# Mutations at the interface of an antibody Fv and a Plesiomonas protein

The target was a cytoplasmic protein from Plesiomonas. Its site lay mainly on β-strands bearing charged, polar and hydrophobic side chains, bordered by a helix and a short loop.

Target sequence: MKLNETHVYACSPEQLLPYFTAPERVVAKYQGLKADKVRVMDHEVDGDSVTIATSRDMKNNAPAMLRSVLGDSNRLQQYEQWQLQENYYQCRIKVELVGIPVSIEGTLLITPTAEGCQNQIALDISCGIPFIGGKVTDYIVRDCRALMQSEYRYLQQQISADITTA

Starting Fv: VH: QVQLVQSGAEVKKPGASVKVSCKASGYTFIYYDINWVRQAPRQGLEWMGMIEPEDGETRYAQKFKDRVTMTRDTSTSTVYMELSSLRSEDTAVYYCARESRMPWWKPADYWGQGTLVTVSS VL: DIVMTQTPLSLSVTPGQPASISCRSSESLQDANGRNFLYWYLHKPGQPPQLLIYLASKRASGVPDRFSGSGSGTDFTLKISRVEAEDVGVYYCMQNLEGTYTFGGGTKVEIK

All structures were predicted, and each mutation's effect was inferred from the computed interface rather than measured. Antibody residues are marked VH or VL and numbered sequentially along each chain. Each variant was built on, and compared with, the best design so far, termed the template.

## CDR-H3 and CDR-L1 on the strands and loop

VH R101K replaced an arginine that lay against target Met41 and hydrogen-bonded to the backbone of Val40 and Met41, near the like charge of Arg39. The predicted verdict was reduced binding, and the template was kept. The variant could not be placed reliably. Since lysine preserves the charge, arginine's shape or hydrogen bonding probably mattered.

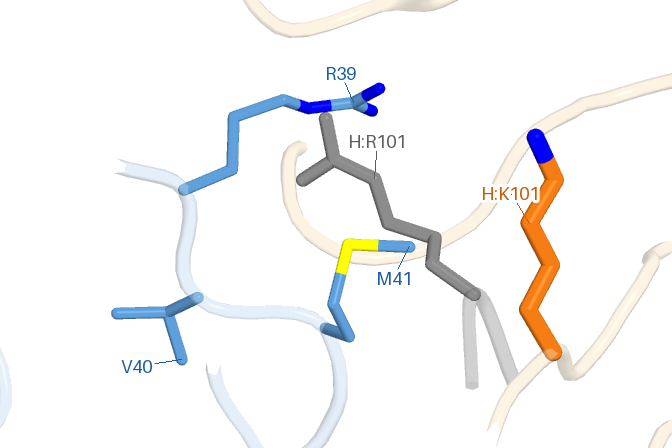
VH R101K, with the old side chain in gray, the new one in orange, and target Arg39, Val40 and Met41 in blue. The close-ups each come from a single predicted structure, whose polar contacts are dashed; a bond that most other predictions lack is treated as absent in the text.

VH W104S+W105V was combined with VL N33Y. Both tryptophans had contacted target Tyr79, with VH Trp104 also meeting target Gln77 and VH Trp105 hydrogen-bonding to target Asp42. VL Asn33 had bonded to the backbone of target Ile100. This form was predicted to perform worse than the template and was dropped. No dependable pose emerged, and no single mutation could be blamed.

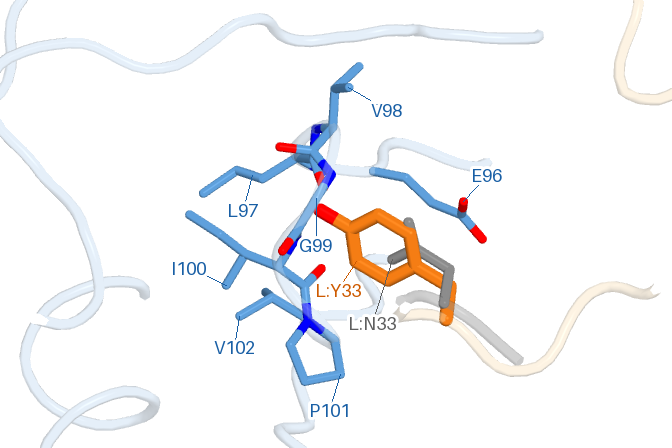
VL N33Y, overlaid on the template's pose, beside target residues Glu96 to Val102.

VL N33H exchanged the same asparagine, the partner of target Ile100, for histidine. In the model, the binder held the target more firmly, and this variant became the template. The histidine kept the backbone bond, added one to target Val102, and rested against Glu96 and Pro101. Its compact ring apparently supplied packing while satisfying exposed backbone groups.

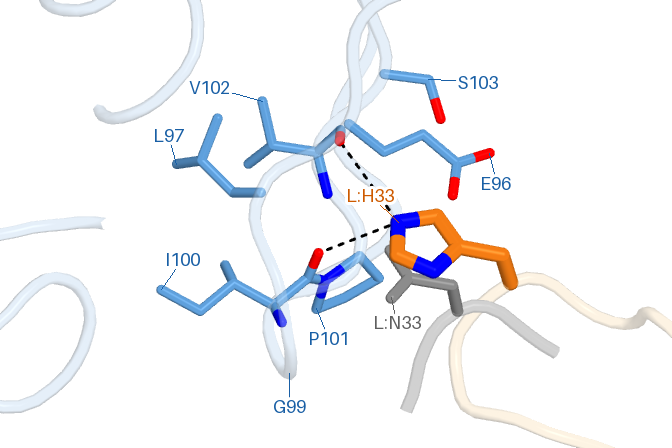
VL N33H among target residues including Glu96, Ile100, Pro101 and Val102.

VH K106R altered a lysine with no persistent target contact. Predicted binding strength seemed level with the template, which was retained. The arginine only grazed target Glu44, probably too lightly to matter. A new bond from VL His33 to the backbone of target Leu97 brought no evident benefit.

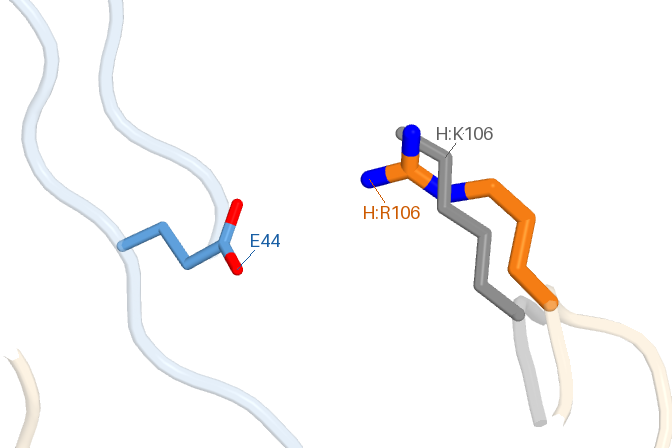
VH K106R near target Glu44.

## CDR-H1 between helix and strand

VH Y31P replaced a tyrosine that rested on target Pro23, in the helix, and Val40, in a strand. The computed verdict was sharply reduced binding, and the mutation was discarded. The model settled on no clear pose. Proline lacks tyrosine's reach and constrains the backbone, and either property could have contributed.

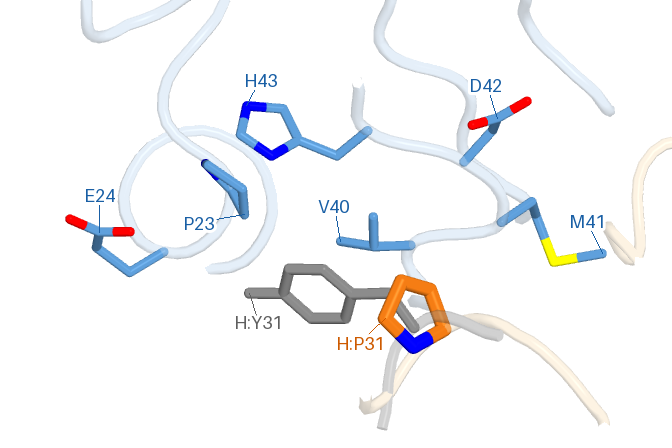
VH Y31P with target Pro23, Glu24 and Val40 to His43.

VH Y31H substituted a smaller ring for the same tyrosine on target Pro23 and Val40. This form performed far worse than the template in the prediction and was set aside. Its placement was also uncertain. Because histidine lacks proline's backbone constraint, the two results suggested a need for tyrosine's larger packing surface.

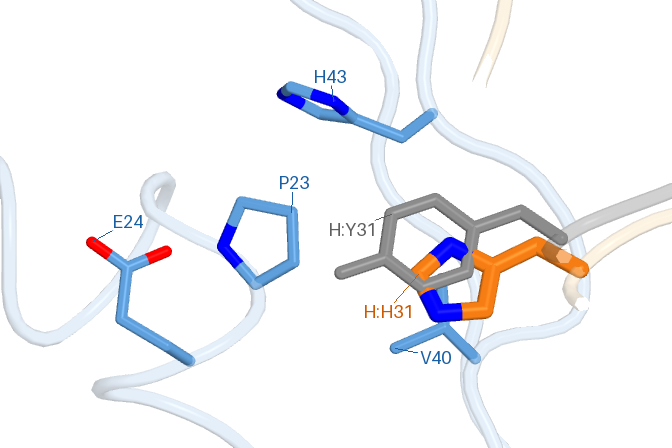
VH Y31H with target Pro23, Glu24, Val40 and His43.

## Around target Glu96, Tyr79 and Met41

VL R35H replaced an arginine that formed a salt bridge with target Glu96 but also approached positively charged Lys94. With this mutation, the binder was predicted to hold the target more firmly, and it was carried forward. The histidine packed against target Glu96 and hydrogen-bonded to it. A largely neutral ring may have preserved that partnership while relieving repulsion from target Lys94. Elsewhere, VL His33 gained a bond to the backbone of target Leu97, and VL Asp31 came near the like charge of target Glu96.

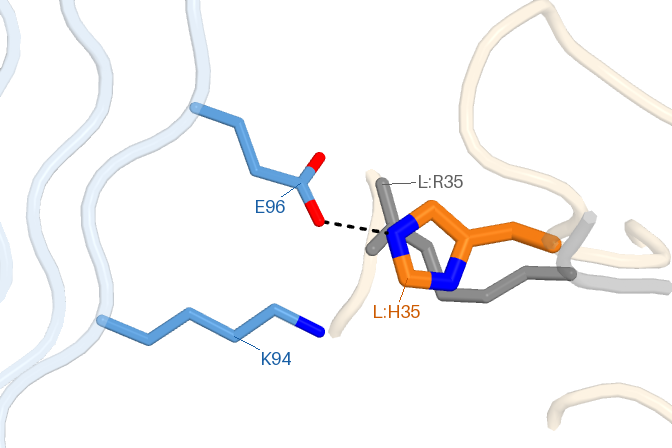
VL R35H beside target Lys94 and Glu96.

VH E54Q+W104F+W105F changed a glutamate that skimmed target Arg39, along with both tryptophans. In this template, VH Trp104 hydrogen-bonded to target Gln77 and Glu96 and packed against them, Tyr79 and Lys94, while VH Trp105 engaged target Asp42 and Tyr79. Computed binding strength seemed far lower than for the template, which stayed unchanged.

The glutamine remained peripheral. VH Phe104 touched target Tyr79 and Glu96, and VH Phe105 touched target Asp42, Thr51, Ala53 and Tyr79, but neither formed hydrogen bonds. VH Ser100 lost its bond to target Asp42, and VH Arg101 its bonds to the target backbone, although VL Ala32 gained contact with target Gly99. A weakened polar network was a plausible cause, but the mutations' effects could not be separated.

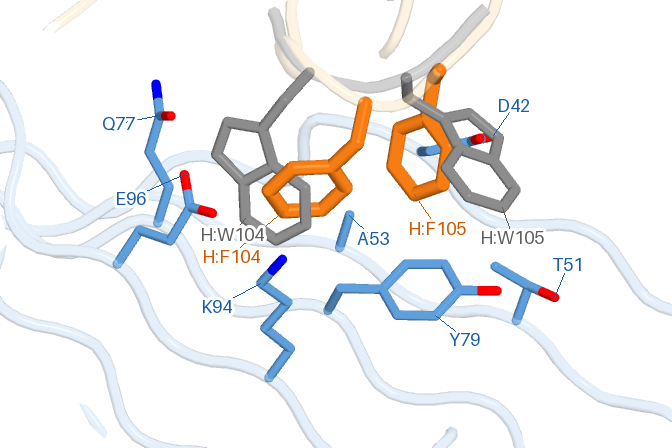
VH W104F+W105F with target residues including Asp42, Gln77, Tyr79 and Glu96.

VH Y32H+R101Y+W104Y altered the tyrosine bonded to target Asp42 and the His43 backbone, the arginine along target Val40 and Met41, and the tryptophan spanning target Gln77, Tyr79, Lys94 and Glu96. The predicted verdict was greatly reduced binding, so none was retained. Without a trustworthy pose, the contacts could not explain the loss.

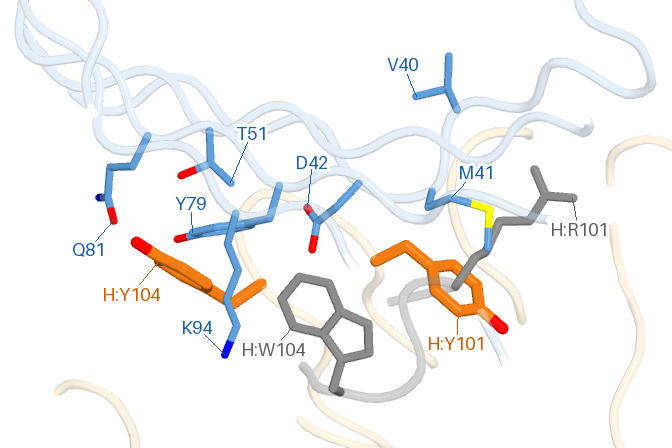
VH R101Y+W104Y, overlaid on the template's pose, near target residues including Val40, Met41, Tyr79 and Lys94.

VH W105V, now alone, removed the indole that bonded to target Asp42 and leaned on Tyr79. This form was computed to perform better than the template and replaced it. Valine gave up the hydrogen bond but still met target Tyr79, and VL Ala32 gained contact with target Gly99. A compact hydrophobic residue may have let the loops settle more favorably. The earlier loss involving W105V therefore probably reflected its companion mutations or the different template.

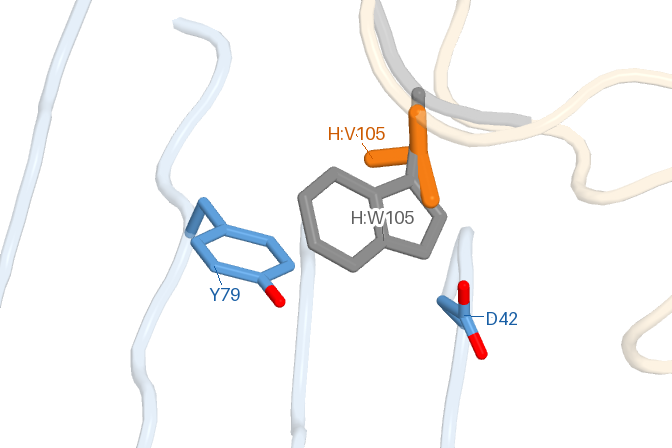
VH W105V beside target Asp42 and Tyr79.

VH M102F replaced a methionine nestled against target Met41, Ala53 and Gln77. The modelled binder held the target much less firmly, and methionine was kept. Phenylalanine touched the same residues as well as target Gln78 and Tyr79, so lost contacts were not the explanation. Its rigid ring may have fitted less well than a flexible chain.

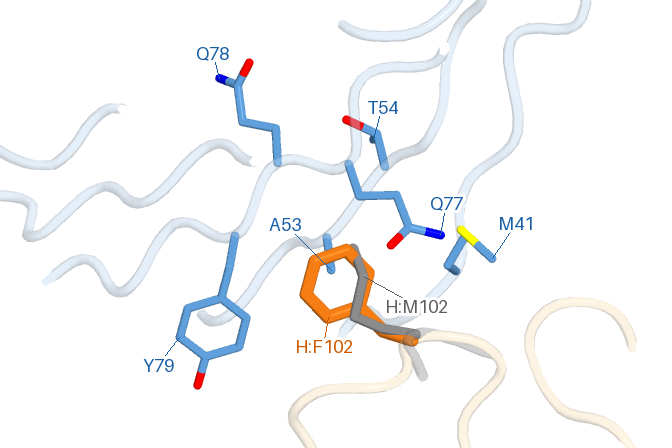
VH M102F with target Met41, Ala53, Thr54 and Gln77 to Tyr79.

## The charged margins and the target loop

VH Y31L+P103I+Y110L changed, respectively, a tyrosine on target Pro23, Val40 and His43, a proline on target Gln77, and a tyrosine that brushed target Glu44. Predicted binding strength seemed far below that of the template, and the variant was dropped. Its pose was unresolved. The loss agreed with earlier results at VH position 31, although altered CDR-H3 geometry could also have contributed.

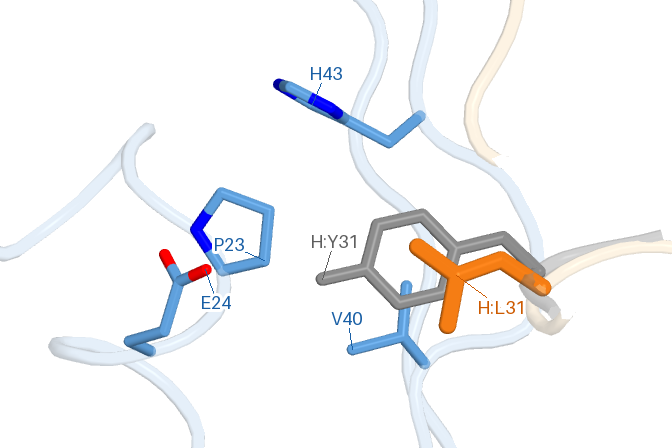
VH Y31L, overlaid on the template's pose, with target Pro23, Glu24, Val40 and His43.

VH R98S removed an arginine salt-bridged to target Glu44. The computed verdict was essentially unchanged binding, and the template was kept. Serine made no lasting contact, and the Fv shifted. VH Asp33 and Glu52 formed salt bridges with target Arg39 and Lys37, respectively. VH Tyr31 left target Pro23 and His43 for Arg39, and VH Tyr32 lost its bond to target Asp42. The new interactions may have offset the lost ones.

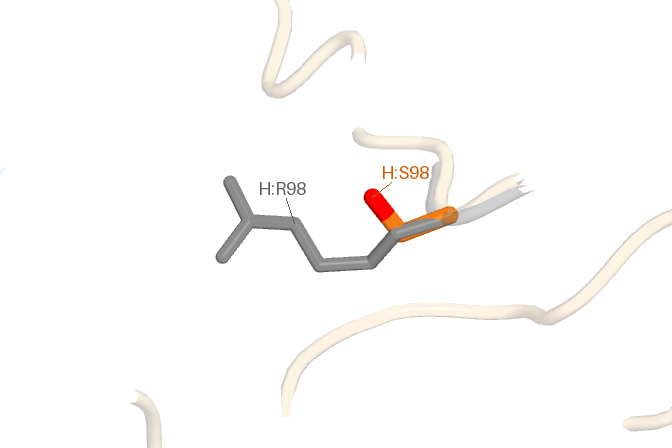
VH R98S, with the template overlaid on the new pose and no target residue near enough to be drawn.

VL H33Y replaced the histidine that bonded to target Glu96 and the backbone of Leu97, Ile100 and Val102 while packing against Glu96 and Pro101. This form was predicted to perform far worse than the template and was discarded. Tyrosine packed against target Glu96, Ile100 and Pro101 and bonded to the backbone of Leu97, Gly99 and Ile100, but the bonds to Glu96 and Val102 disappeared. VL Ala32 and Asp31 drew away from target Gly99 and Glu96, respectively, and VH Asp109 approached the like charge of target Glu44. The longer side chain probably could not reproduce histidine's bonding geometry.

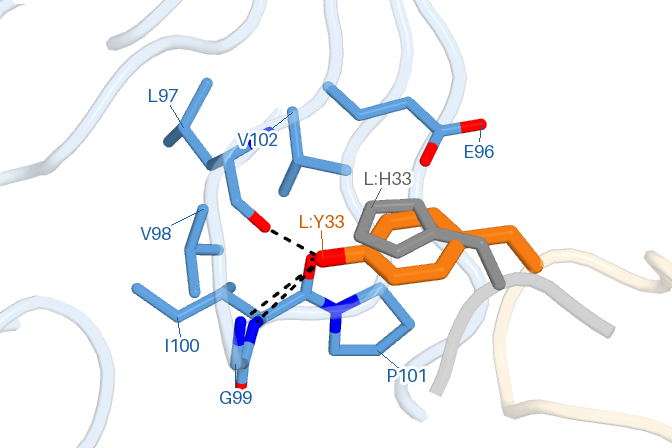
VL H33Y beside target residues Glu96 to Val102.

VH E52D+A108S was combined with VL A32V. Neither VH residue had consistently touched the target, whereas VL Ala32 lay against target Gly99 and Ile100. The binder was predicted to hold the target more firmly, and all three mutations were adopted. VH Asp52 formed a salt bridge with target Arg39, VL Val32 extended its packing to target Pro101, and VH Ser108 found no stable partner. Charge pairing and fuller coverage of the nonpolar loop were both plausible contributors, though neither was tested alone.

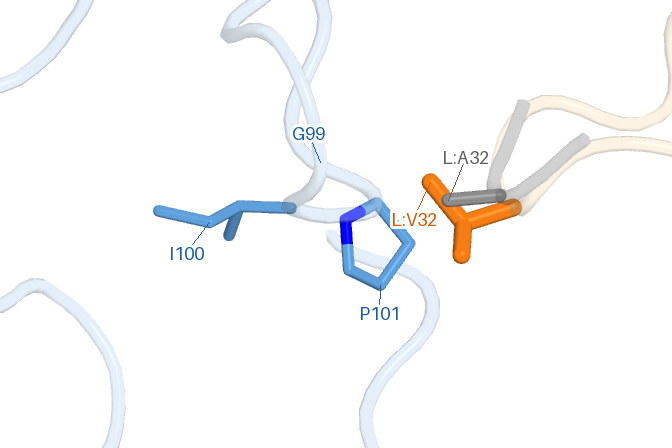
VL A32V beside target Gly99, Ile100 and Pro101.

## The whole interface

The best design carried VH E52D+W105V+A108S and VL A32V+N33H+R35H. It was predicted to bind far better than the starting Fv, with a confidently modelled interface.

Final Fv: VH: QVQLVQSGAEVKKPGASVKVSCKASGYTFIYYDINWVRQAPRQGLEWMGMIDPEDGETRYAQKFKDRVTMTRDTSTSTVYMELSSLRSEDTAVYYCARESRMPWVKPSDYWGQGTLVTVSS VL: DIVMTQTPLSLSVTPGQPASISCRSSESLQDVHGHNFLYWYLHKPGQPPQLLIYLASKRASGVPDRFSGSGSGTDFTLKISRVEAEDVGVYYCMQNLEGTYTFGGGTKVEIK

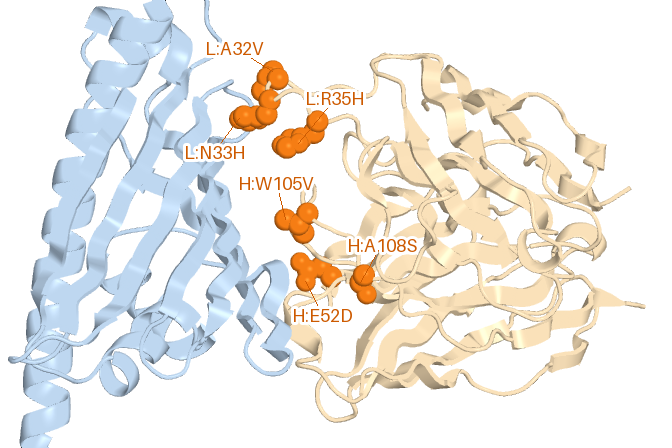
The final complex, with the target in pale blue, the Fv in pale orange and side chains differing from the start as orange spheres.

On VH, the predictions favored a large aromatic, Tyr31, over target Pro23 and Val40, and hydrogen-bonding Arg101 with flexible Met102 around target Met41. Compact VH Val105 was preferred against target Tyr79. VH Tyr32, Pro103 and Trp104 seemed worth preserving, though they were changed only in combinations. On VL, the predictions favored small polar rings, His33 and His35, around target Glu96 and the adjacent backbone. An acidic VH Asp52 facing target Arg39 and a hydrophobic VL Val32 on the target loop had support only as part of one combined variant.

The predictions disfavored proline or histidine at VH 31, lysine at VH 101, phenylalanine at VH 102 and tyrosine at VL 33. Overall, they favored side chains of fitting size with well-placed hydrogen bonds over added aromatic bulk.